The target was a thioredoxin-like fold domain-containing protein from Cyanophyceae.

Target sequence: MDTLNIEIIGLNTESRRLLENNVCTAVAKLGVPAKVNCNSDLGEINRRRLRCTPALIVNGQIICQGKILASKQIQSLLLESIG

Starting minibinder sequence: NNYAFIKKLLNIIRESVKEKLTEITAFVALMELLEEEEKKLSKSKRKKAKKYKKELRKKPSVKKLIEVFKELFKISKKDEEEIDKLANEFLKQQ

Modelled complex:
């Protein structure tokens, strides 16, 4: 089973930390292998042409931008990325 | 007067100048900062922030967004001068 590559791009804020926690909770509940990385590099906003942050990226695909998704929403989106 | 907020604002502009980032990229980062810091504002100022954000999303502008920070937050004259210096340098690059 391939490890999910999950990136969270945004400033080092309480909102990004909440998103990070919700992602980690979702990964734990699904029981899937995943690497979760947070990145506050503005170059990533530029390179990926993001319009809002924080952004959630799974296996290179932008899943959402500018929203703090709940753990259950993230679980559903991660399952779609596997399947 | 929120010292941590001012450092973050200055760092975003400095990095934008250094890395020659687009105005849209700087705008996105500054908007995220505003979204986070507005939680500390009074109800009256949060209502103003909501209105200003709607206008900014329609027509993104780093110059206008910096003016919004100046109106909503207490920023020392010294910090305003440094913010303006860096913002002018950034906008000249565009």
């Amino acid at each position: 089973m391939d490890t999910l590559n999950i990136e969270i791009i945004g400033l080092n804020t309480e909102s990004r930390r909440l998103l990070e926690n919700n992602v980690c909770t979702a990964v734990a509940k699904l029981g899937v292998p995943a690497k979760v990385n947070c990145n506050s590099d503005l170059g990533e906003i530029n390179r990926r042409r993001l319009r809002c942050t924080p952004a959630l990226i799974v296996n290179g695909q932008i899943i959402c931008q500018g929203k703090i998704l709940a753990s259950k929403q993230i679980q559903s989106l991660l399952l779609e990325s596997i399947g | 007067n929120n010292y941590a907020f001012i450092k973050k604002l200055l760092n975003i502009i400095r990095e934008s100048v250094k890395e020659k980032l687009t105005e849209i990229t700087a705008f996105v980062a500054l908007m995220e900062l505003l979204e986070e810091e507005e939680k500390k504002l009074s109800k009256s100022k949060r209502k103003k922030a909501k209105k200003y954000k709607k206008e900014l999303r329609k027509k993104p502008s780093v110059k206008k967004l910096i003016e919004v920070f100046k109106e909503l937050f207490k920023i020392s004259k010294k910090d305003e001068e440094e913010i303006d210096k860096l913002a002018n340098e950034f906008l000249k690059q565009q």

All structures and mutational effects described here came from computation, and none was measured in the laboratory.

Step 1 introduced L21M and L33R into the starting design, the initial template, and was predicted to weaken binding greatly. The binder's Leu21, in a loop, had rested against target Leu42, while Leu33 in helix 2 had grazed target Leu11. The variant could not be placed reliably and was dropped. A charge beside the hydrophobic Leu11 may have been costly, but either mutation could have been responsible.

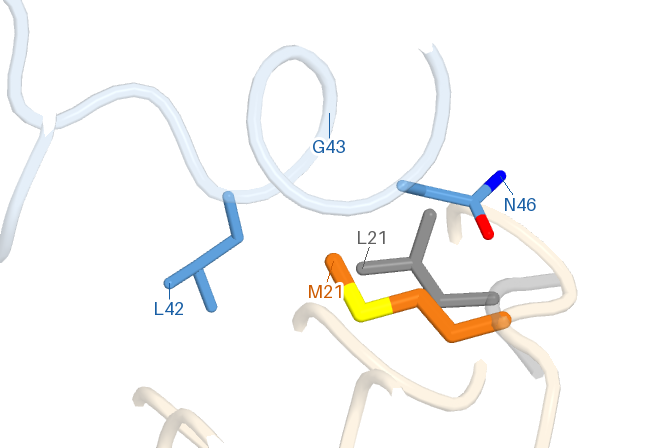
L21M near target Leu42, Gly43 and Asn46, with the old side chain in gray, the new one in orange and target residues in blue. Throughout, dashed lines are the polar contacts of just the one model drawn; some don't hold up in repeat predictions, and the text doesn't count them.

Step 2 paired I12K with T25W and ranked far lower. Binder Ile12 in helix 1 had contacted target Leu11 and Leu42, and Thr25 in helix 2 had fitted against target Ile45 and Asn46, hydrogen-bonding to the latter. No dependable complex emerged, plausibly because lysine brought charge to a nonpolar patch, tryptophan needed too much room, or both.

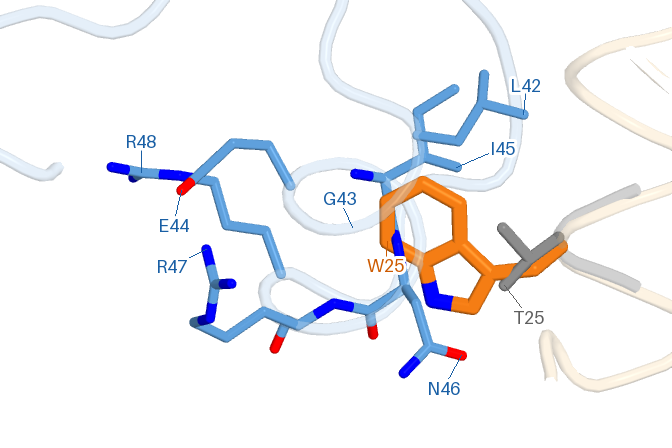
T25W overlaid on the earlier design's pose, near target Leu42, Ile45 and Asn46.

In step 3, K92A was predicted to be neutral. Neither side chain at this helix 5 position made lasting contact with the target. Binder Ala29 gained a contact with target Leu42, to no evident benefit, and the starting design remained the template.

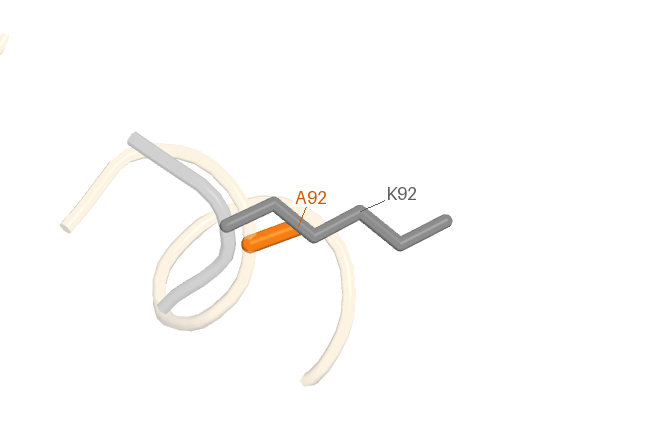
K92A, with no target residue close enough to be drawn.

Step 4 combined I24M and E36D, both in helix 2, and was predicted to strengthen binding. Met24 gave up isoleucine's faint contact with target Arg51. The shorter Asp36 still touched target Thr13 and hydrogen-bonded to the Glu14 backbone, near that residue's like charge, but lost the packing against Glu14 and the bond to Ser15. Elsewhere, the binder's Thr22 backbone and Glu32 gained hydrogen bonds to target Asn46 and Thr13, respectively, while Ile12 left target Leu42. A subtle resettling may explain the gain, though neither mutation was tested alone. This variant became the template.

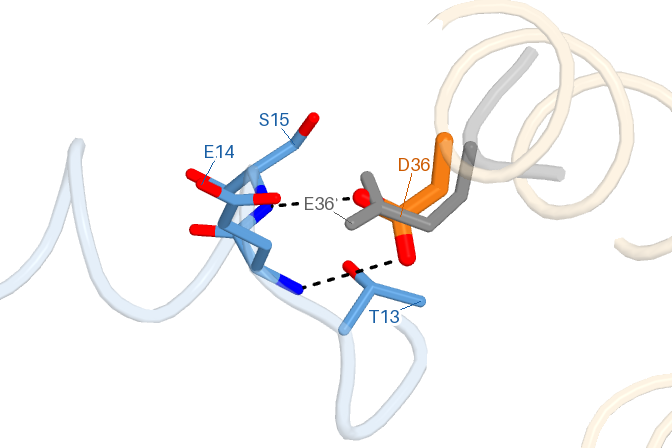
E36D beside target Thr13, Glu14 and Ser15.

With T25Q in step 5, the design was far less likely to bind, by the model. Threonine had nestled against target Ile45 and Asn46, whereas the glutamine variant had no trustworthy placement. Glutamine can also form hydrogen bonds, so its greater length and flexibility were the probable problem.

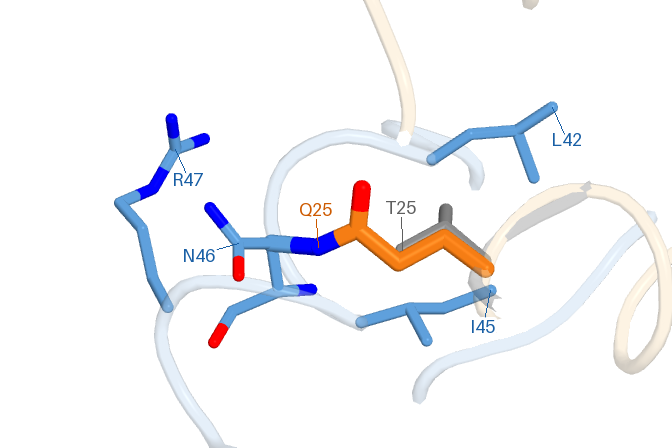
T25Q near target Leu42, Ile45 and Asn46.

Step 6 tried T25V, which ranked lower. Valine, similar to threonine in shape, kept the packing against target Ile45 and Asn46 and added Leu42, but had no hydroxyl to bond with Asn46. Binder Leu21 and Thr22 also lost their hold on Asn46. New contacts from Ala29 to target Leu42 and from Asp36 to target Ser15 did not compensate, suggesting that the polar links around Asn46 mattered. The template kept Thr25.

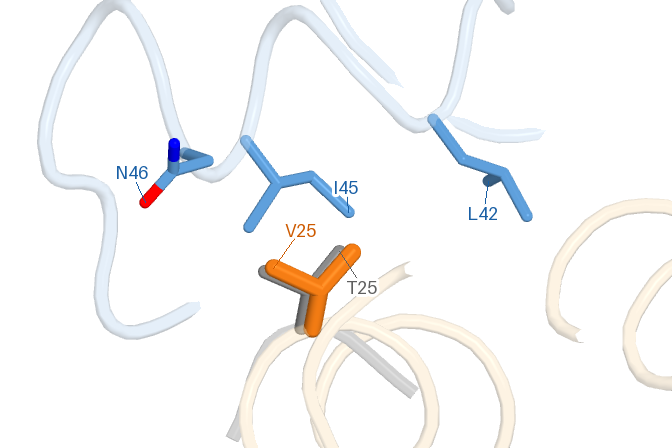
T25V beside target Leu42, Ile45 and Asn46.

L21W and V28Y, in step 7, were predicted to be strongly deleterious. Binder Leu21 had lain against target Leu42 and Asn46, and Val28 in helix 2 had sat among target Ile45, Arg51, Cys52 and Thr53. The model found no convincing arrangement for the variant. Tyrosine was probably too large for so enclosed a site, although tryptophan may have contributed.

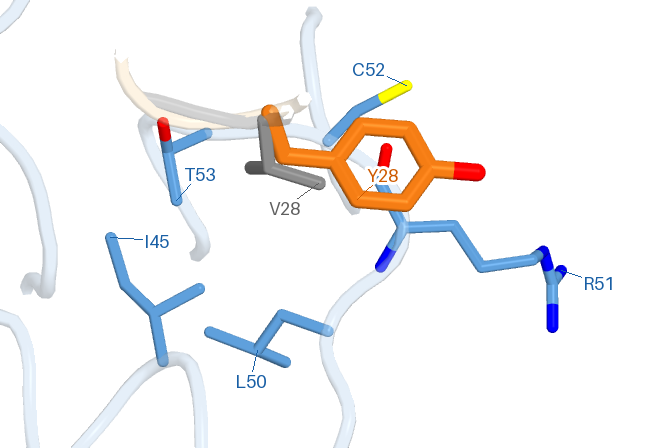
V28Y overlaid on the earlier design's pose, among target Ile45, Arg51, Cys52 and Thr53.

Step 8 made E32P and L33N and was predicted to weaken binding. Binder Glu32 in helix 2 had packed against target Gly10, Leu11, Thr53 and Pro54, with hydrogen bonds to Thr13, Thr53 and the Leu11 backbone. Pro32 touched only Thr13, and position 33 traded a glancing contact with target Leu11 for one with Thr13. Losing the glutamate's network was the likely cause, perhaps compounded by proline's tendency to disturb helices.

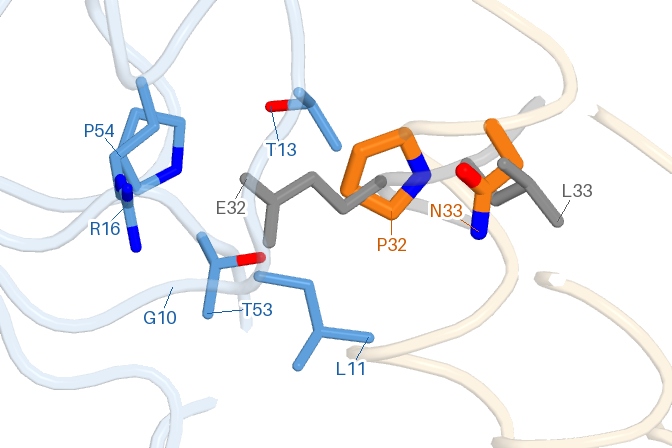
E32P and L33N near target Gly10, Leu11, Thr13, Thr53 and Pro54.

E32F alone, in step 9, ranked far below the template and yielded no reliable complex. Phenylalanine offers ample packing surface but cannot replace a carboxylate's hydrogen bonds, so this site appeared to need glutamate's polarity and slender shape.

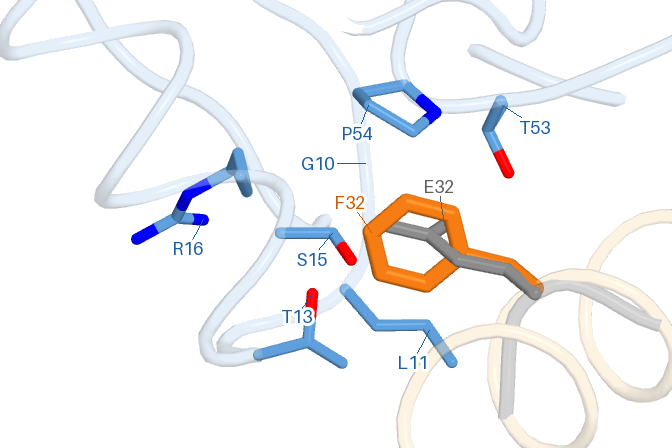
E32F overlaid on the earlier design's pose, near target Leu11, Thr13, Thr53 and Pro54.

Step 10 brought in L21F and D36F, and the model judged binding much less likely. Leu21 had contacted target Leu42 and Asn46, while Asp36 had touched target Thr13 and bonded to the Glu14 backbone. The variant's position was uncertain. Phenylalanine at 36 could not supply the acid's hydrogen bond, and a ring at 21 may have crowded the loop.

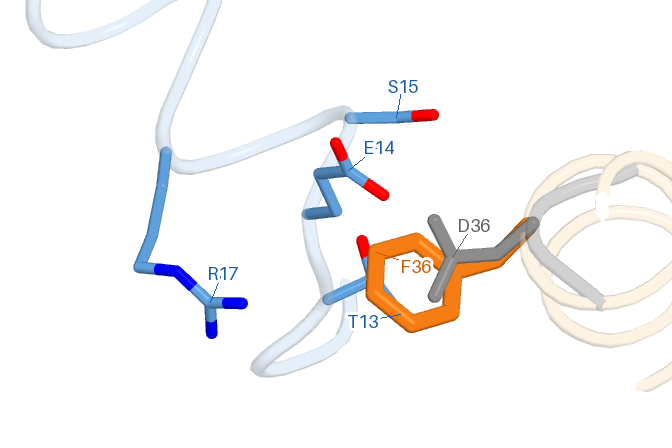
D36F overlaid on the earlier design's pose, beside target Thr13, Glu14, Ser15 and Arg17.

For E32R with L33S in step 11, the prediction was much weaker binding, with no well-defined complex. Arginine reversed the charge and put hydrogen-bond donors where Glu32 had probably served as an acceptor for the target's Leu11 backbone, Thr13 and Thr53. Serine also removed nonpolar surface near Leu11, and the two effects could not be separated.

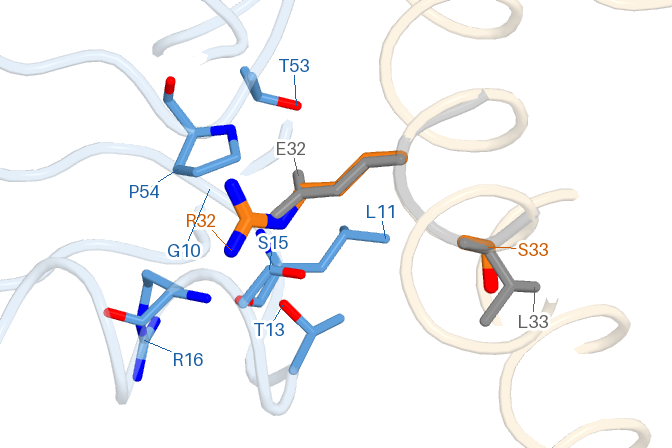
E32R and L33S overlaid on the earlier design's pose, near target Leu11, Thr13, Arg16 and Thr53.

Step 12 joined K8Q to E32P and ranked far lower. Binder Lys8 in helix 1 had only brushed target Asn12, which made the loss of Glu32 the more obvious suspect. Unlike the earlier proline variant, this one could not be positioned with confidence, a difference the contacts did not explain.

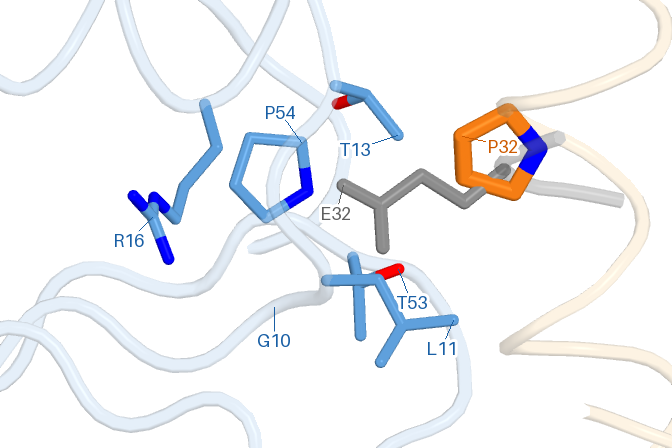
E32P near target Gly10, Leu11, Thr13, Thr53 and Pro54.

In step 13, L21I with V28H was predicted to be highly deleterious, and no credible binding mode remained. Isoleucine changed the branching next to target Leu42, while histidine put a polar ring in valine's niche by target Ile45 and Cys52. The latter seemed more disruptive, but was not isolated.

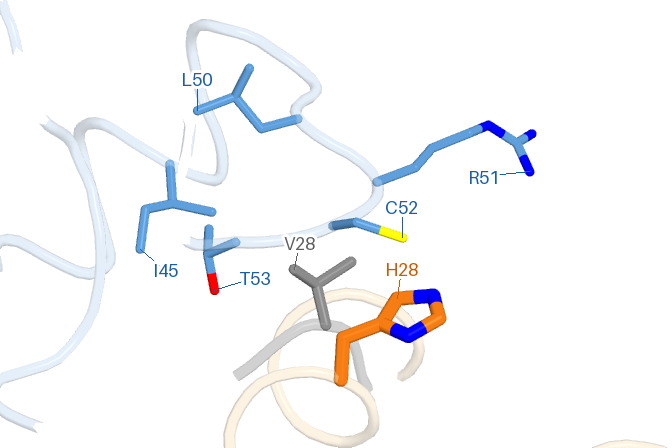
V28H among target Ile45, Arg51, Cys52 and Thr53.

Step 14, E15P with L33I, ranked about level with the template. Position 15 in helix 1 lost its contact with target Leu42, while Ile33 packed more fully against target Leu11 than leucine had. Asp36 gained a hydrogen bond to target Ser15, but Leu21 and Thr22 let go of target Asn46. Gains and losses may have cancelled, and the step 4 design remained the template.

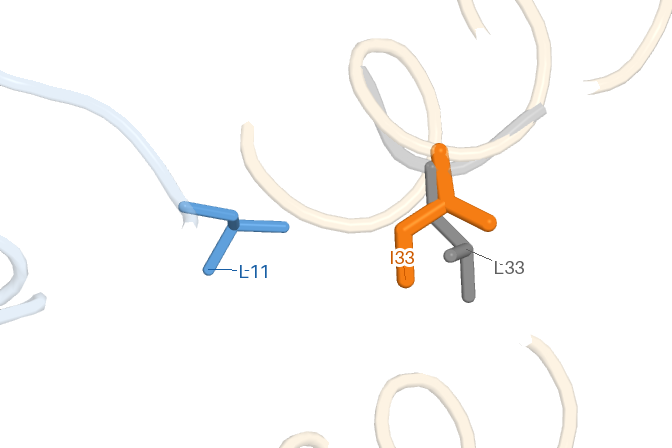
L33I beside target Leu11.

K8E, in step 15, was predicted to be beneficial. Lysine had skimmed target Asn12 and glutamate merely skimmed Leu11, so direct contacts did not account for the result. The charge reversal may have improved longer-range electrostatics or interactions within the binder. Glu8 was carried into the template.

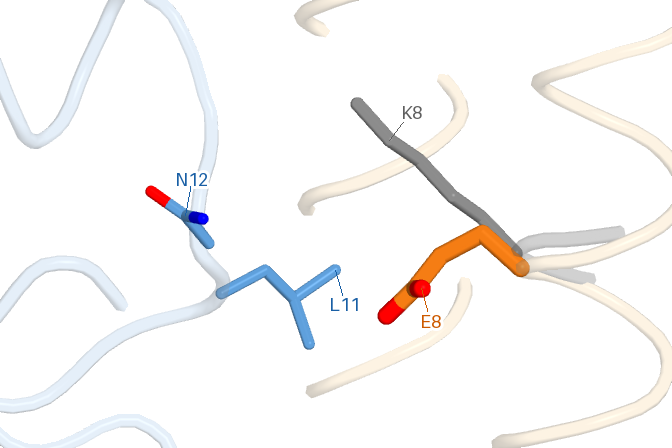
K8E near target Leu11 and Asn12.

Step 16 introduced V28N and A29D, neighbors in helix 2, and was predicted to weaken binding sharply. Binder Val28 had been tucked among target Ile45, Arg51, Cys52 and Thr53, while Ala29 had made only light contact with target Leu11, Leu42 and Ile45. The variant had no reliable placement, and the template was unchanged. Burying an amide and a negative charge against this largely nonpolar surface was probably costly, though each mutation's share was unknown.

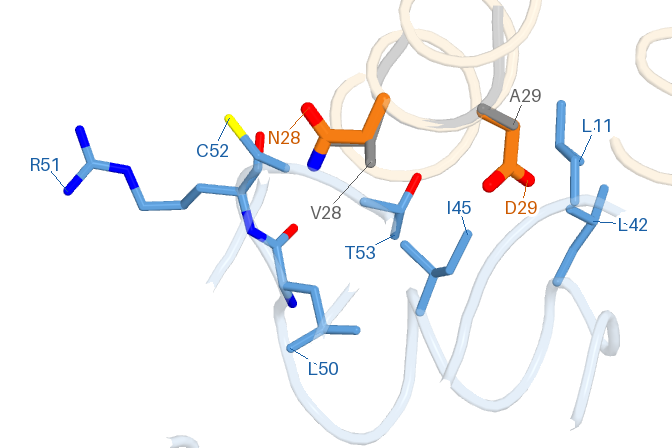
V28N and A29D overlaid on the earlier design's pose, near target Leu11, Leu42, Ile45, Arg51, Cys52 and Thr53.

Step 17 combined D36E with L65V and ranked higher. Asp36 had by then retained only its packing against target Thr13. The restored glutamate kept this and hydrogen-bonded to the backbones of target Glu14 and Ser15 and to the Ser15 side chain, despite the nearby negative charge of Glu14. Meanwhile, the bonds from the Thr22 backbone to target Asn46 and from Glu32 to target Thr13 disappeared. Glutamate's reach was a plausible explanation, but position 65 in helix 4, without lasting target contact before or after, could have acted through the fold. Both mutations were kept.

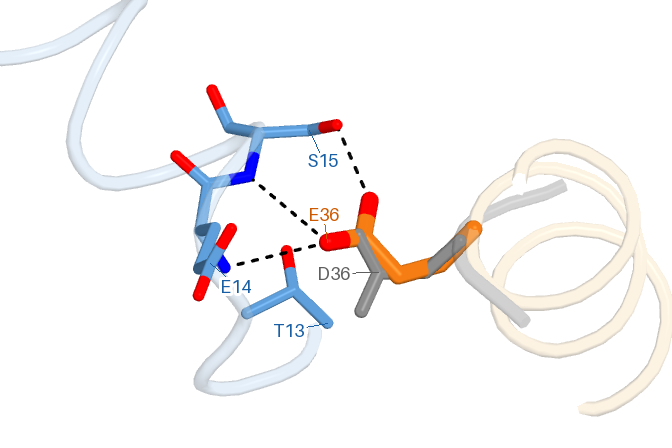
D36E beside target Thr13, Glu14 and Ser15.

The step 17 design was the best overall, ranking far higher than the start with a confidently predicted interface. Because position 36 had returned to glutamate, its net mutations were K8E, I24M and L65V.

Final sequence: NNYAFIKELLNIIRESVKEKLTEMTAFVALMELLEEEEKKLSKSKRKKAKKYKKELRKKPSVKKVIEVFKELFKISKKDEEEIDKLANEFLKQQ

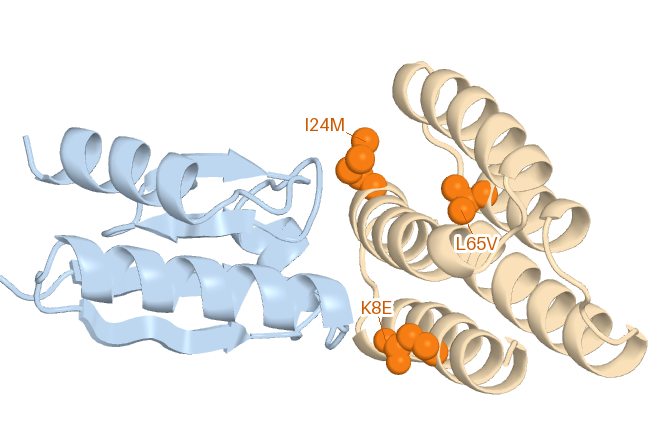
The final complex, with the target in pale blue, the binder in pale orange and side chains that differ from the start as orange spheres.

Against this target, the predictions favored an interface carried by the binder's helix 2. They preferred a compact, hydroxyl-bearing Thr25 against target Ile45 and Asn46, and a small, hydrophobic Val28 among target Ile45, Arg51, Cys52 and Thr53. Glu32 supplied hydrogen bonds to target Thr53 and the Leu11 backbone, Glu36 engaged target Thr13 through Ser15, and Lys39, never varied, bonded to Ser15. Alongside, the aliphatic Ile12 and Leu21 covered target Leu11 and Leu42.

The predictions disfavored longer side chains at 25 and every replacement tried for Glu32. Rings or polar groups at 28, aromatics at 21 or 36, and charges at 12, 29 or 33 also fared badly, though only paired mutations tested them. What the model favored was keeping the central side chains and making changes outside the main contacts, such as an acidic residue at position 8.